The starting design is a 63-residue minibinder against an N-acetyltransferase from Corynebacterium. A short binder strand pairs with the target's N-terminal strand, and two helices cover the neighbouring surface. All structures and effects described here come from computer prediction, and none has been confirmed by experiment.

Target sequence: MTMLIRLALASDAPALARIRNWAAEESTALFDNTPVTVANRTRWLAEEPVVFVADVDGEVIGYASYGPFRVLTGYRHTVENSVYVLPGNQGAGIGTGLLQTLIAHAEANPDVHRMVVWIESTNEASLALHRRHGFEEKGRLTEVGYKCGRWLDVTILERAC

Starting binder: MSKIKIFESKEDLKEQYEIALKEVKEIYELYKENKGKEKEKEIKELLEAAMKRAKFILELIKR

Structure prediction before any mutation:
Amino acid sequence: MTMLIRLALASDAPALARIRNWAAEESTALFDNTPVTVANRTRWLAEEPVVFVADVDGEVIGYASYGPFRVLTGYRHTVENSVYVLPGNQGAGIGTGLLQTLIAHAEANPDVHRMVVWIESTNEASLALHRRHGFEEKGRLTEVGYKCGRWLDVTILERAC
Amino acid sequence: MSKIKIFESKEDLKEQYEIALKEVKEIYELYKENKGKEKEKEIKELLEAAMKRAKFILELIKR
Repeated sequence: MTMLIRLALASDAPALARIRNWAAEESTALFDNTPVTVANRTRWLAEEPVVFVADVDGEVIGYASYGPFRVLTGYRHTVENSVYVLPGNQGAGIGTGLLQTLIAHAEANPDVHRMVVWIESTNEASLALHRRHGFEEKGRLTEVGYKCGRWLDVTILERAC
Repeated sequence: MSKIKIFESKEDLKEQYEIALKEVKEIYELYKENKGKEKEKEIKELLEAAMKRAKFILELIKR
């Protein structure tokens, strides 16, 4: 098995849509129930986002990205990250590779000062992953999400870049 | 860690850029074949995305 972590290409739009739609429809990893089309992800890629994919033997099974934390200009040096890995791919270090690469890119980017992540509070794997990579918990928002028939807390973590 | 290739050097980025340019060329041919047809708009958006991705990688190489 060979895992390649590389920048996303336009041809990755179907995989990016599939992974995001899994996160939206079958998990609490994303608090958005609305699926996106391949065309939506194609247009997103044209906006020049920072997106890395995990390409395992020619199949994209995960991605990591960062973008603006908030739209107001005072926040322009803070980014928010997301990391998604499809089920059945745990234990191969995919999430670690994606997050490490994303952080390294952010650290090399002179426009980025801090990175923030919002993680559903029962997602122990994602919390552990981020803590291992220098993120510190800064807060917990109680029942701010509703999904899968239940109210969900969000844990907020951040790190310097 | 030994099984993970992470593109960090200018040489790695140049390889990614070459792949991105090949993709632009392939999509451009597909766009020409589909002008005036049902999929023209979709392929044009894909071409724009491919061109923007290649540009994004090129700008990283120039840093």

Each mutant is compared with the parent, the best design up to that point. Substitutions are always in the binder.

The first mutant changes glutamate 45 to glutamine and lysine 52 to tyrosine. Glu45 forms a salt bridge with target Arg43, and Lys52 lies against target Ala46 and Glu48. Predicted binding is weaker. Gln45 shifts to target Thr42, and Tyr52 meets target Ala46, Glu47 and Pro49. Removing two charges that complement the target may be the cost.

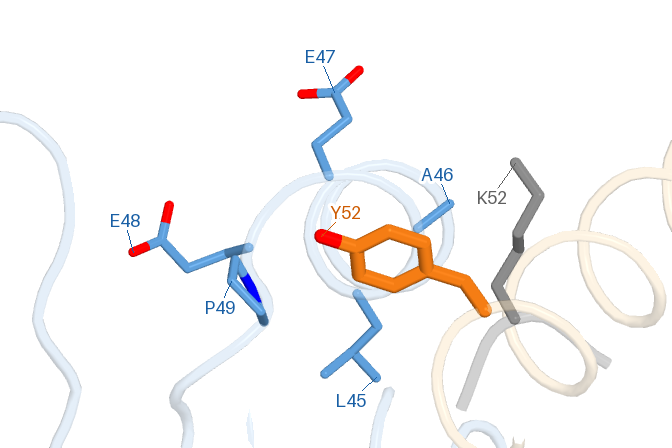
Lysine 52 to tyrosine near target Ala46 to Pro49, with the old side chain gray, the new one orange and the target blue. Throughout, dashed lines are the polar contacts of just the one model drawn; the text counts only contacts that most of the models share.

Next, phenylalanine 7 goes to leucine and alanine 49 to arginine. Phe7 grazes target Ile5, while Ala49 sits against target Thr42 and Ala46. The model predicts much weaker binding and cannot place the binder confidently. Arginine may be too large for a spot so close to the target helix.

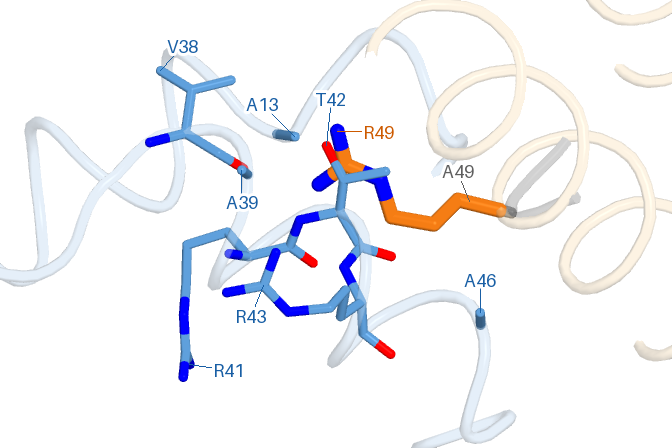
Alanine 49 to arginine, overlaid on the parent's pose near target Thr42, Arg43 and Ala46.

Phenylalanine 7 to proline comes with phenylalanine 56 to tryptophan and glutamate 59 to proline. Besides the light contact at Phe7, Phe56 rests on target Val50, and Glu59 lies near the like-charged target Glu48. Predicted binding is far weaker. Pro7 reaches target Thr101, Trp56 adds target Leu7, and Pro59 holds no steady contact. Prolines lack a backbone NH and could disturb both the strand's end and the second helix.

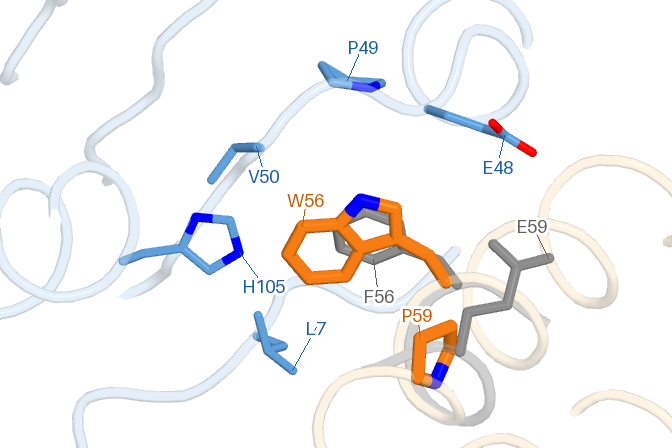
Phenylalanine 56 to tryptophan and glutamate 59 to proline, with target Leu7, Glu48 and Val50.

Another mutant takes phenylalanine 7 to valine and lysine 52 to arginine, replacing the residues beside target Ile5 and target Ala46 and Glu48, respectively. Predicted binding is stronger, and this becomes the parent. Val7 makes a backbone hydrogen bond with target Ile5 and leans on target Arg6, while Arg52 forms a salt bridge with target Glu48. Valine suits extended backbones and may prolong the strand pairing, though either substitution could be responsible.

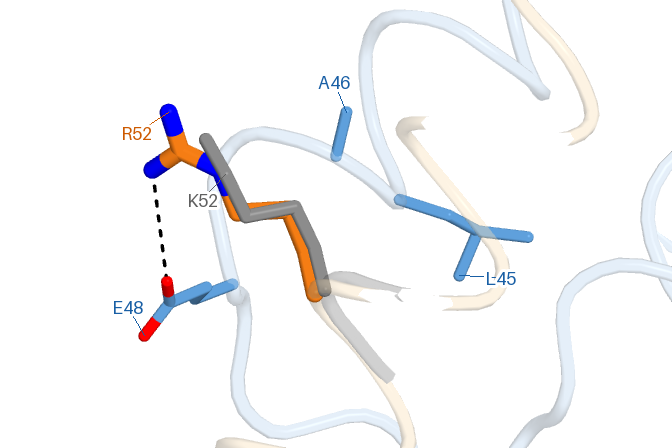
Lysine 52 to arginine beside target Leu45, Ala46 and Glu48.

Glutamate 23 to glutamine is paired with alanine 49 to aspartate. Glu23 hydrogen-bonds to the side chain and backbone of target Ser11, and Ala49 faces the target helix. Binding is predicted to be much weaker, with no reliable pose. Glutamine may accept those bonds less well, and aspartate may bury a charge.

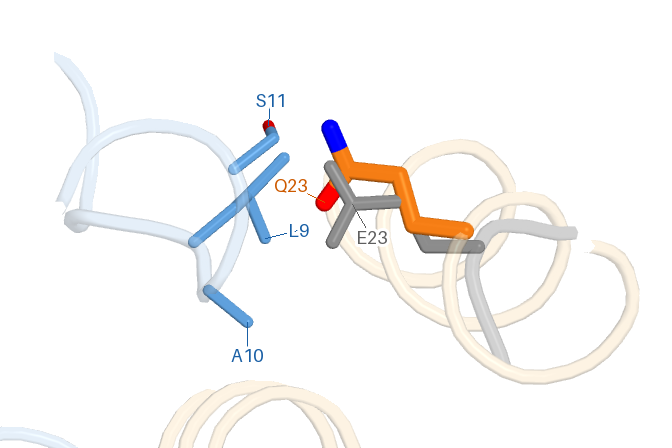
Glutamate 23 to glutamine, overlaid on the parent's pose by target Leu9, Ala10 and Ser11.

The following mutant changes glutamate 48 to lysine and phenylalanine 56 to leucine. Glu48 only brushes target Ala46, and Phe56 contacts target Val50. The pair strengthens predicted binding and is carried forward. Both new side chains touch the target lightly, but binder Ile4 gains target Ile5 and Gly93, and binder Ala49 gains target Leu45. Some polar contacts go, including binder Glu45's salt bridge. The smaller leucine may let the binder settle differently, and lysine may suit the nearby target glutamates.

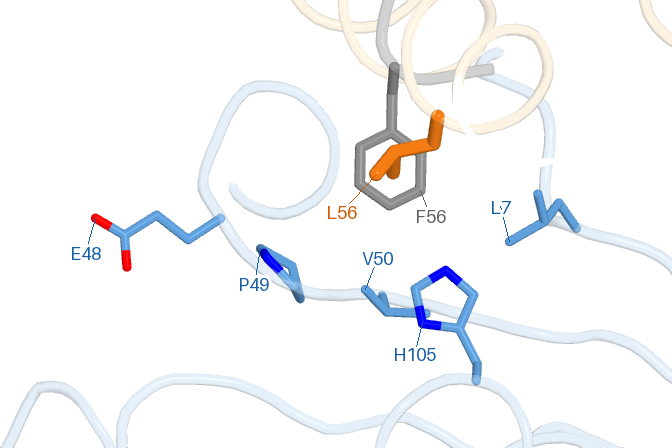
Phenylalanine 56 to leucine among target Leu7, Pro49 and Val50.

Isoleucine 6 to glutamate, leucine 46 to glutamine and alanine 50 to threonine come together. The original residues touch target Ile5, Thr42 and, faintly, Ala10, respectively. Predicted binding is much weaker, and the binder's placement is uncertain. Each substitution makes a nonpolar contact more polar, which may undermine packing.

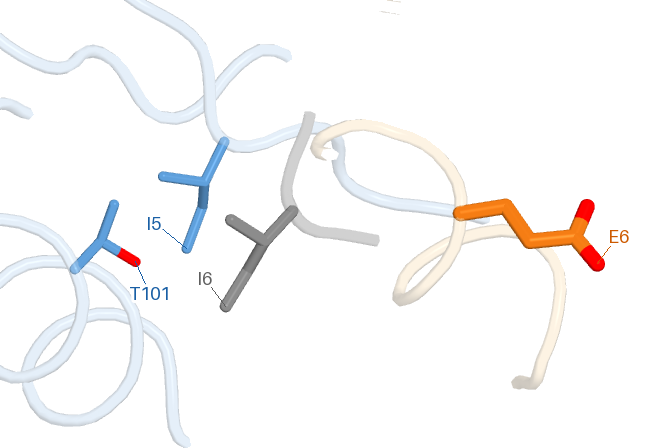
Isoleucine 6 to glutamate, overlaid on the parent's pose near target Ile5 and Thr101.

Then serine 2 goes to alanine, glutamate 23 to alanine and arginine 52 to tryptophan. Ser2 skims target Met1, Glu23 holds target Ser11, and Arg52 now hydrogen-bonds to the backbone of target Glu47 and Glu48. The mutant is predicted to bind far more weakly, and no dependable pose emerges. Losing hydrogen bonds at two separate sites is a plausible cause.

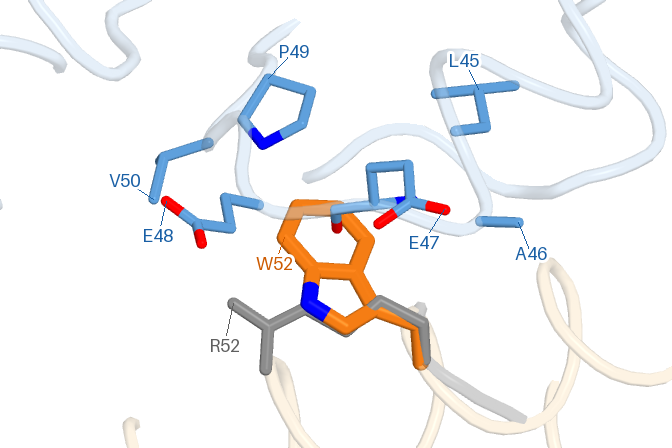
Arginine 52 to tryptophan, overlaid on the parent's pose along target Leu45 to Val50.

Glutamate 45 to glycine accompanies arginine 53 to histidine. Glu45 lies against target Arg43. Arg53 contacts target Ala8, Leu9 and Leu45 and bonds to the backbone of target Leu45, Glu47 and Pro49. Predicted binding weakens sharply. Gly45 makes little contact, while His53 bonds to the backbone of target Ala8 and Leu45. Glycine may loosen the helix, or the ring may fit poorly.

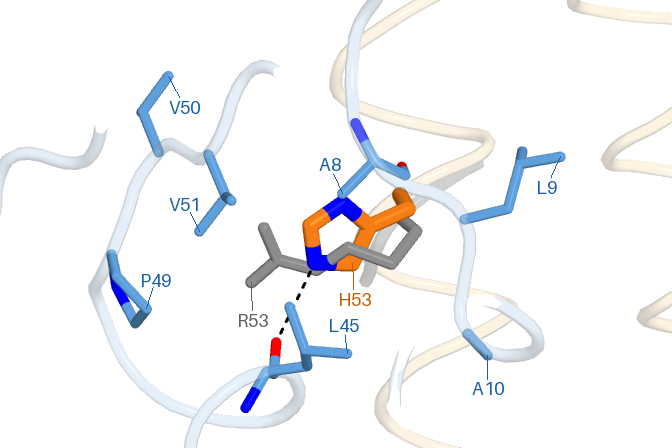
Arginine 53 to histidine among target Ala8, Leu9 and Leu45.

Glutamate 23 to alanine returns, now with leucine 60 to isoleucine. Glu23 bonds to target Ser11, and Leu60 rests on target Leu7 and His105. Much weaker binding is predicted, without a trustworthy pose. Alanine cannot make the serine bonds, although isoleucine's branching near the helix backbone could also matter.

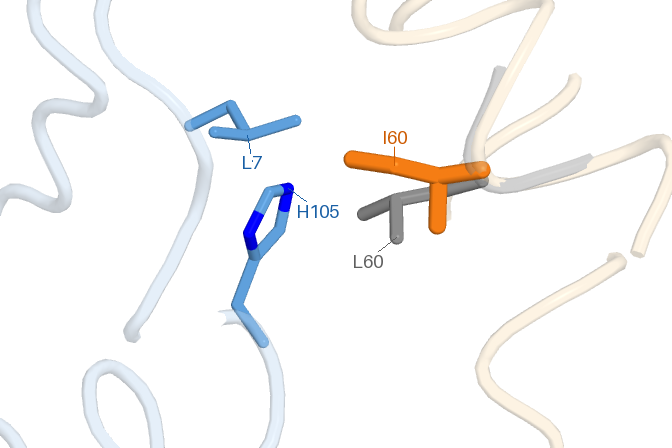
Leucine 60 to isoleucine, overlaid on the parent's pose with target Leu7 and His105.

Glutamate 23 to tyrosine and leucine 46 to tyrosine replace the residues facing target Ser11 and Thr42. Predicted binding is far weaker, and the model settles on no convincing arrangement. Two large rings may crowd the site, and the carboxylate at 23 is again missing.

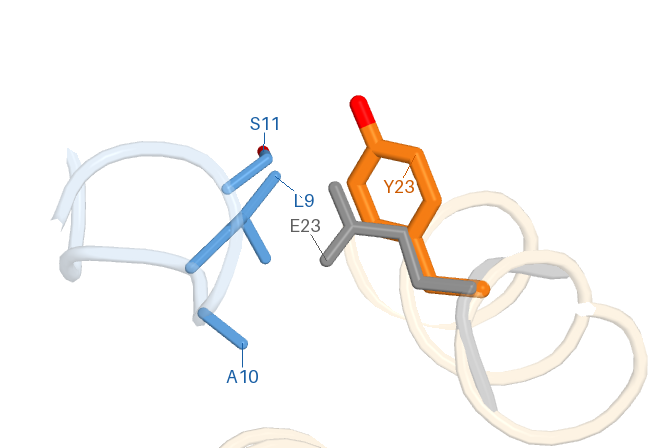
Glutamate 23 to tyrosine, overlaid on the parent's pose beside target Leu9, Ala10 and Ser11.

The next mutant combines glutamine 16 to leucine, glutamate 45 to isoleucine and leucine 60 to methionine. Gln16 grazes target Leu4 and Arg6, Glu45 touches target Arg43, and Leu60 meets target Leu7 and His105. Predicted binding is stronger, making this the new parent. Leu16 lies on target Arg6 and Leu9, Ile45 covers target Thr42 and Arg43, and Met60 also reaches target Phe52. Binder Lys48 gains a salt bridge with target Glu47. Broader nonpolar packing probably helps, but no one substitution can be credited.

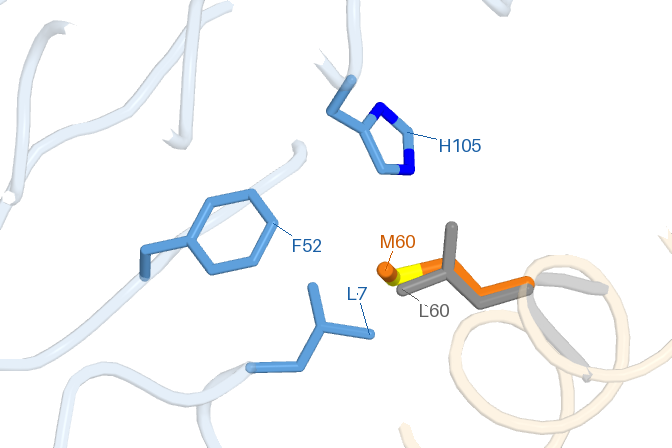
Leucine 60 to methionine with target Leu7, Phe52 and His105.

Isoleucine 4 to glutamate is tried with arginine 53 to tyrosine. Ile4 nestles against target Met3, Ile5 and Gly93, and Arg53 reaches between target Leu9 and Leu45. The prediction is much weaker binding, with no secure placement. A charge on the strand's greasy face is a likely problem, as is a rigid ring at 53.

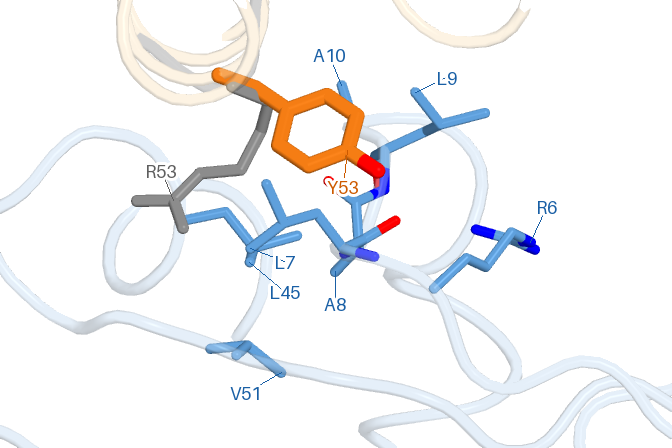
Arginine 53 to tyrosine, overlaid on the parent's pose near target Ala8, Leu9 and Leu45.

Methionine 1 to phenylalanine joins arginine 53 to valine. Met1 touches target Ala92, and Arg53 makes its backbone hydrogen bonds. Predicted binding is about the same, so the parent stays. Phe1 brushes target Met1, and Val53 keeps contact with target Ala8 and Leu9. Binder Arg52 picks up bonds to the backbone of target Leu45 and Glu48, perhaps compensating for the lost arginine.

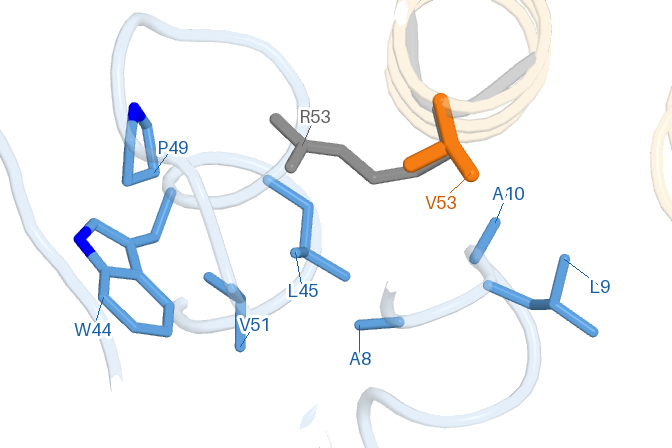
Arginine 53 to valine among target Ala8, Leu9 and Leu45.

Alanine 49 to valine comes with arginine 63 to tyrosine. Ala49 fits against target Leu45 and Ala46, while Arg63 skims target His105 and Ala108. Predicted binding becomes far weaker. Val49 adds target Ala10 and Thr42, but binder Ile45 and Leu46 lose their hold on the target helix, suggesting that valine wedges the helices apart. Tyr63 only grazes target Pro110 and cannot be ruled out as a cause.

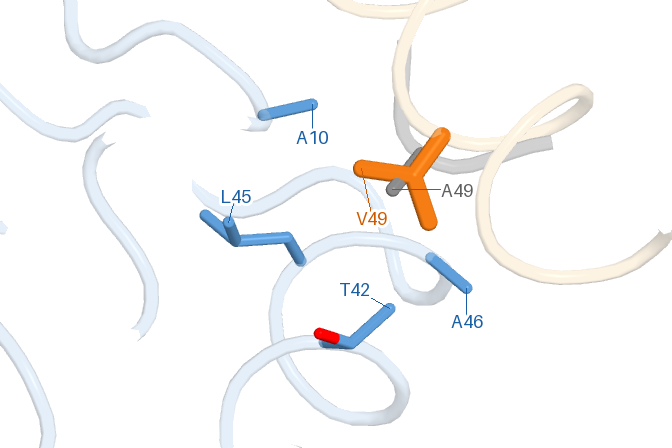
Alanine 49 to valine with target Ala10, Thr42, Leu45 and Ala46.

Arginine 53 to serine and methionine 60 to alanine shorten the residue between target Leu9 and Leu45 and the one on target Leu7, Phe52 and His105. Predicted binding is essentially unchanged, and the parent is kept. Ser53 bonds to the backbone of target Ala8 and Ala10, while Ala60 retains only a faint contact with target Leu7. Binder Arg52 again adds backbone bonds, which may offset the losses.

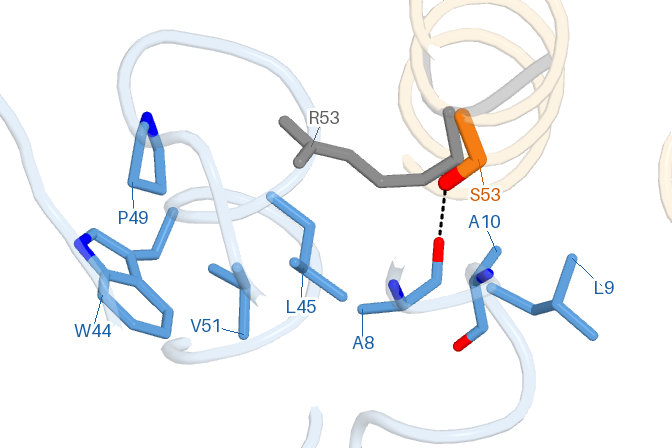
Arginine 53 to serine near target Ala8, Leu9 and Ala10.

Methionine 60 to valine is combined with arginine 63 to tyrosine, changing the residue on target Leu7, Phe52 and His105 and the one skimming target His105 and Ala108. Binding is predicted to be much weaker. Both new residues make only light contact, and binder Lys48 loses its salt bridge. Since alanine at 60 was tolerated, lost packing alone explains little. Valine's branching or the tyrosine, shared with another much weaker mutant, may be responsible.

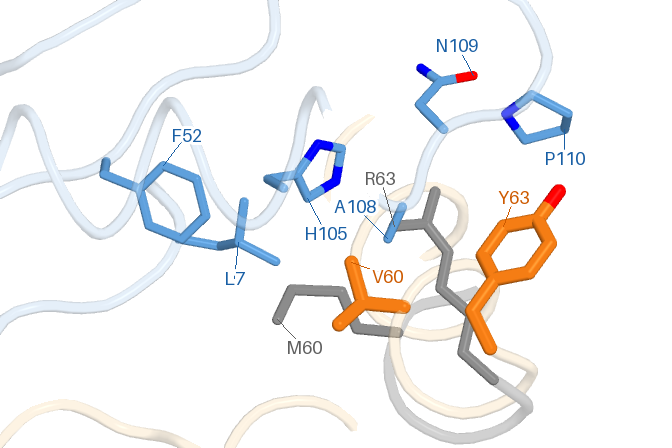
Methionine 60 to valine and arginine 63 to tyrosine, with target Leu7, Phe52, His105 and Pro110.

The best design is the standing parent, carrying Val7, Leu16, Ile45, Lys48, Arg52, Leu56 and Met60. Its interface is confidently modelled, and its predicted binding is far stronger than that of the starting design.

Final binder: MSKIKIVESKEDLKELYEIALKEVKEIYELYKENKGKEKEKEIKILLKAAMRRAKLILEMIKR

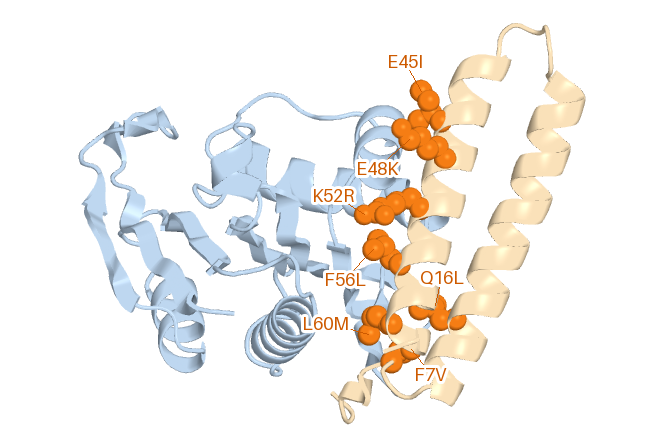
The final complex, target pale blue and binder pale orange, with side chains that differ from the start as orange spheres.

For this target, the predictions favor a binder strand paired with target Met3 and Ile5 through Lys5 and Val7, with nonpolar side chains at 4 and 6. They favor glutamate at 23 facing target Ser11: every mutant that replaced it lost its pose, though none changed it alone. Hydrophobic residues at binder 16, 45 and 46 suit the surfaces at target Leu9 and Thr42, alanine fits the tight spot at 49, and positive charges at 48 and 52 complement the target's acidic loop. Leucine serves at 56, while 53 and 60 can accept some smaller residues.

The predictions argue against bulk or charge at binder 49, rings at 52 or 53, glutamate on the strand's nonpolar face, proline or glycine in the second helix, valine or isoleucine at 60, and tyrosine at 63. Each warning rests on mutants with several substitutions, so the individual blame remains an inference.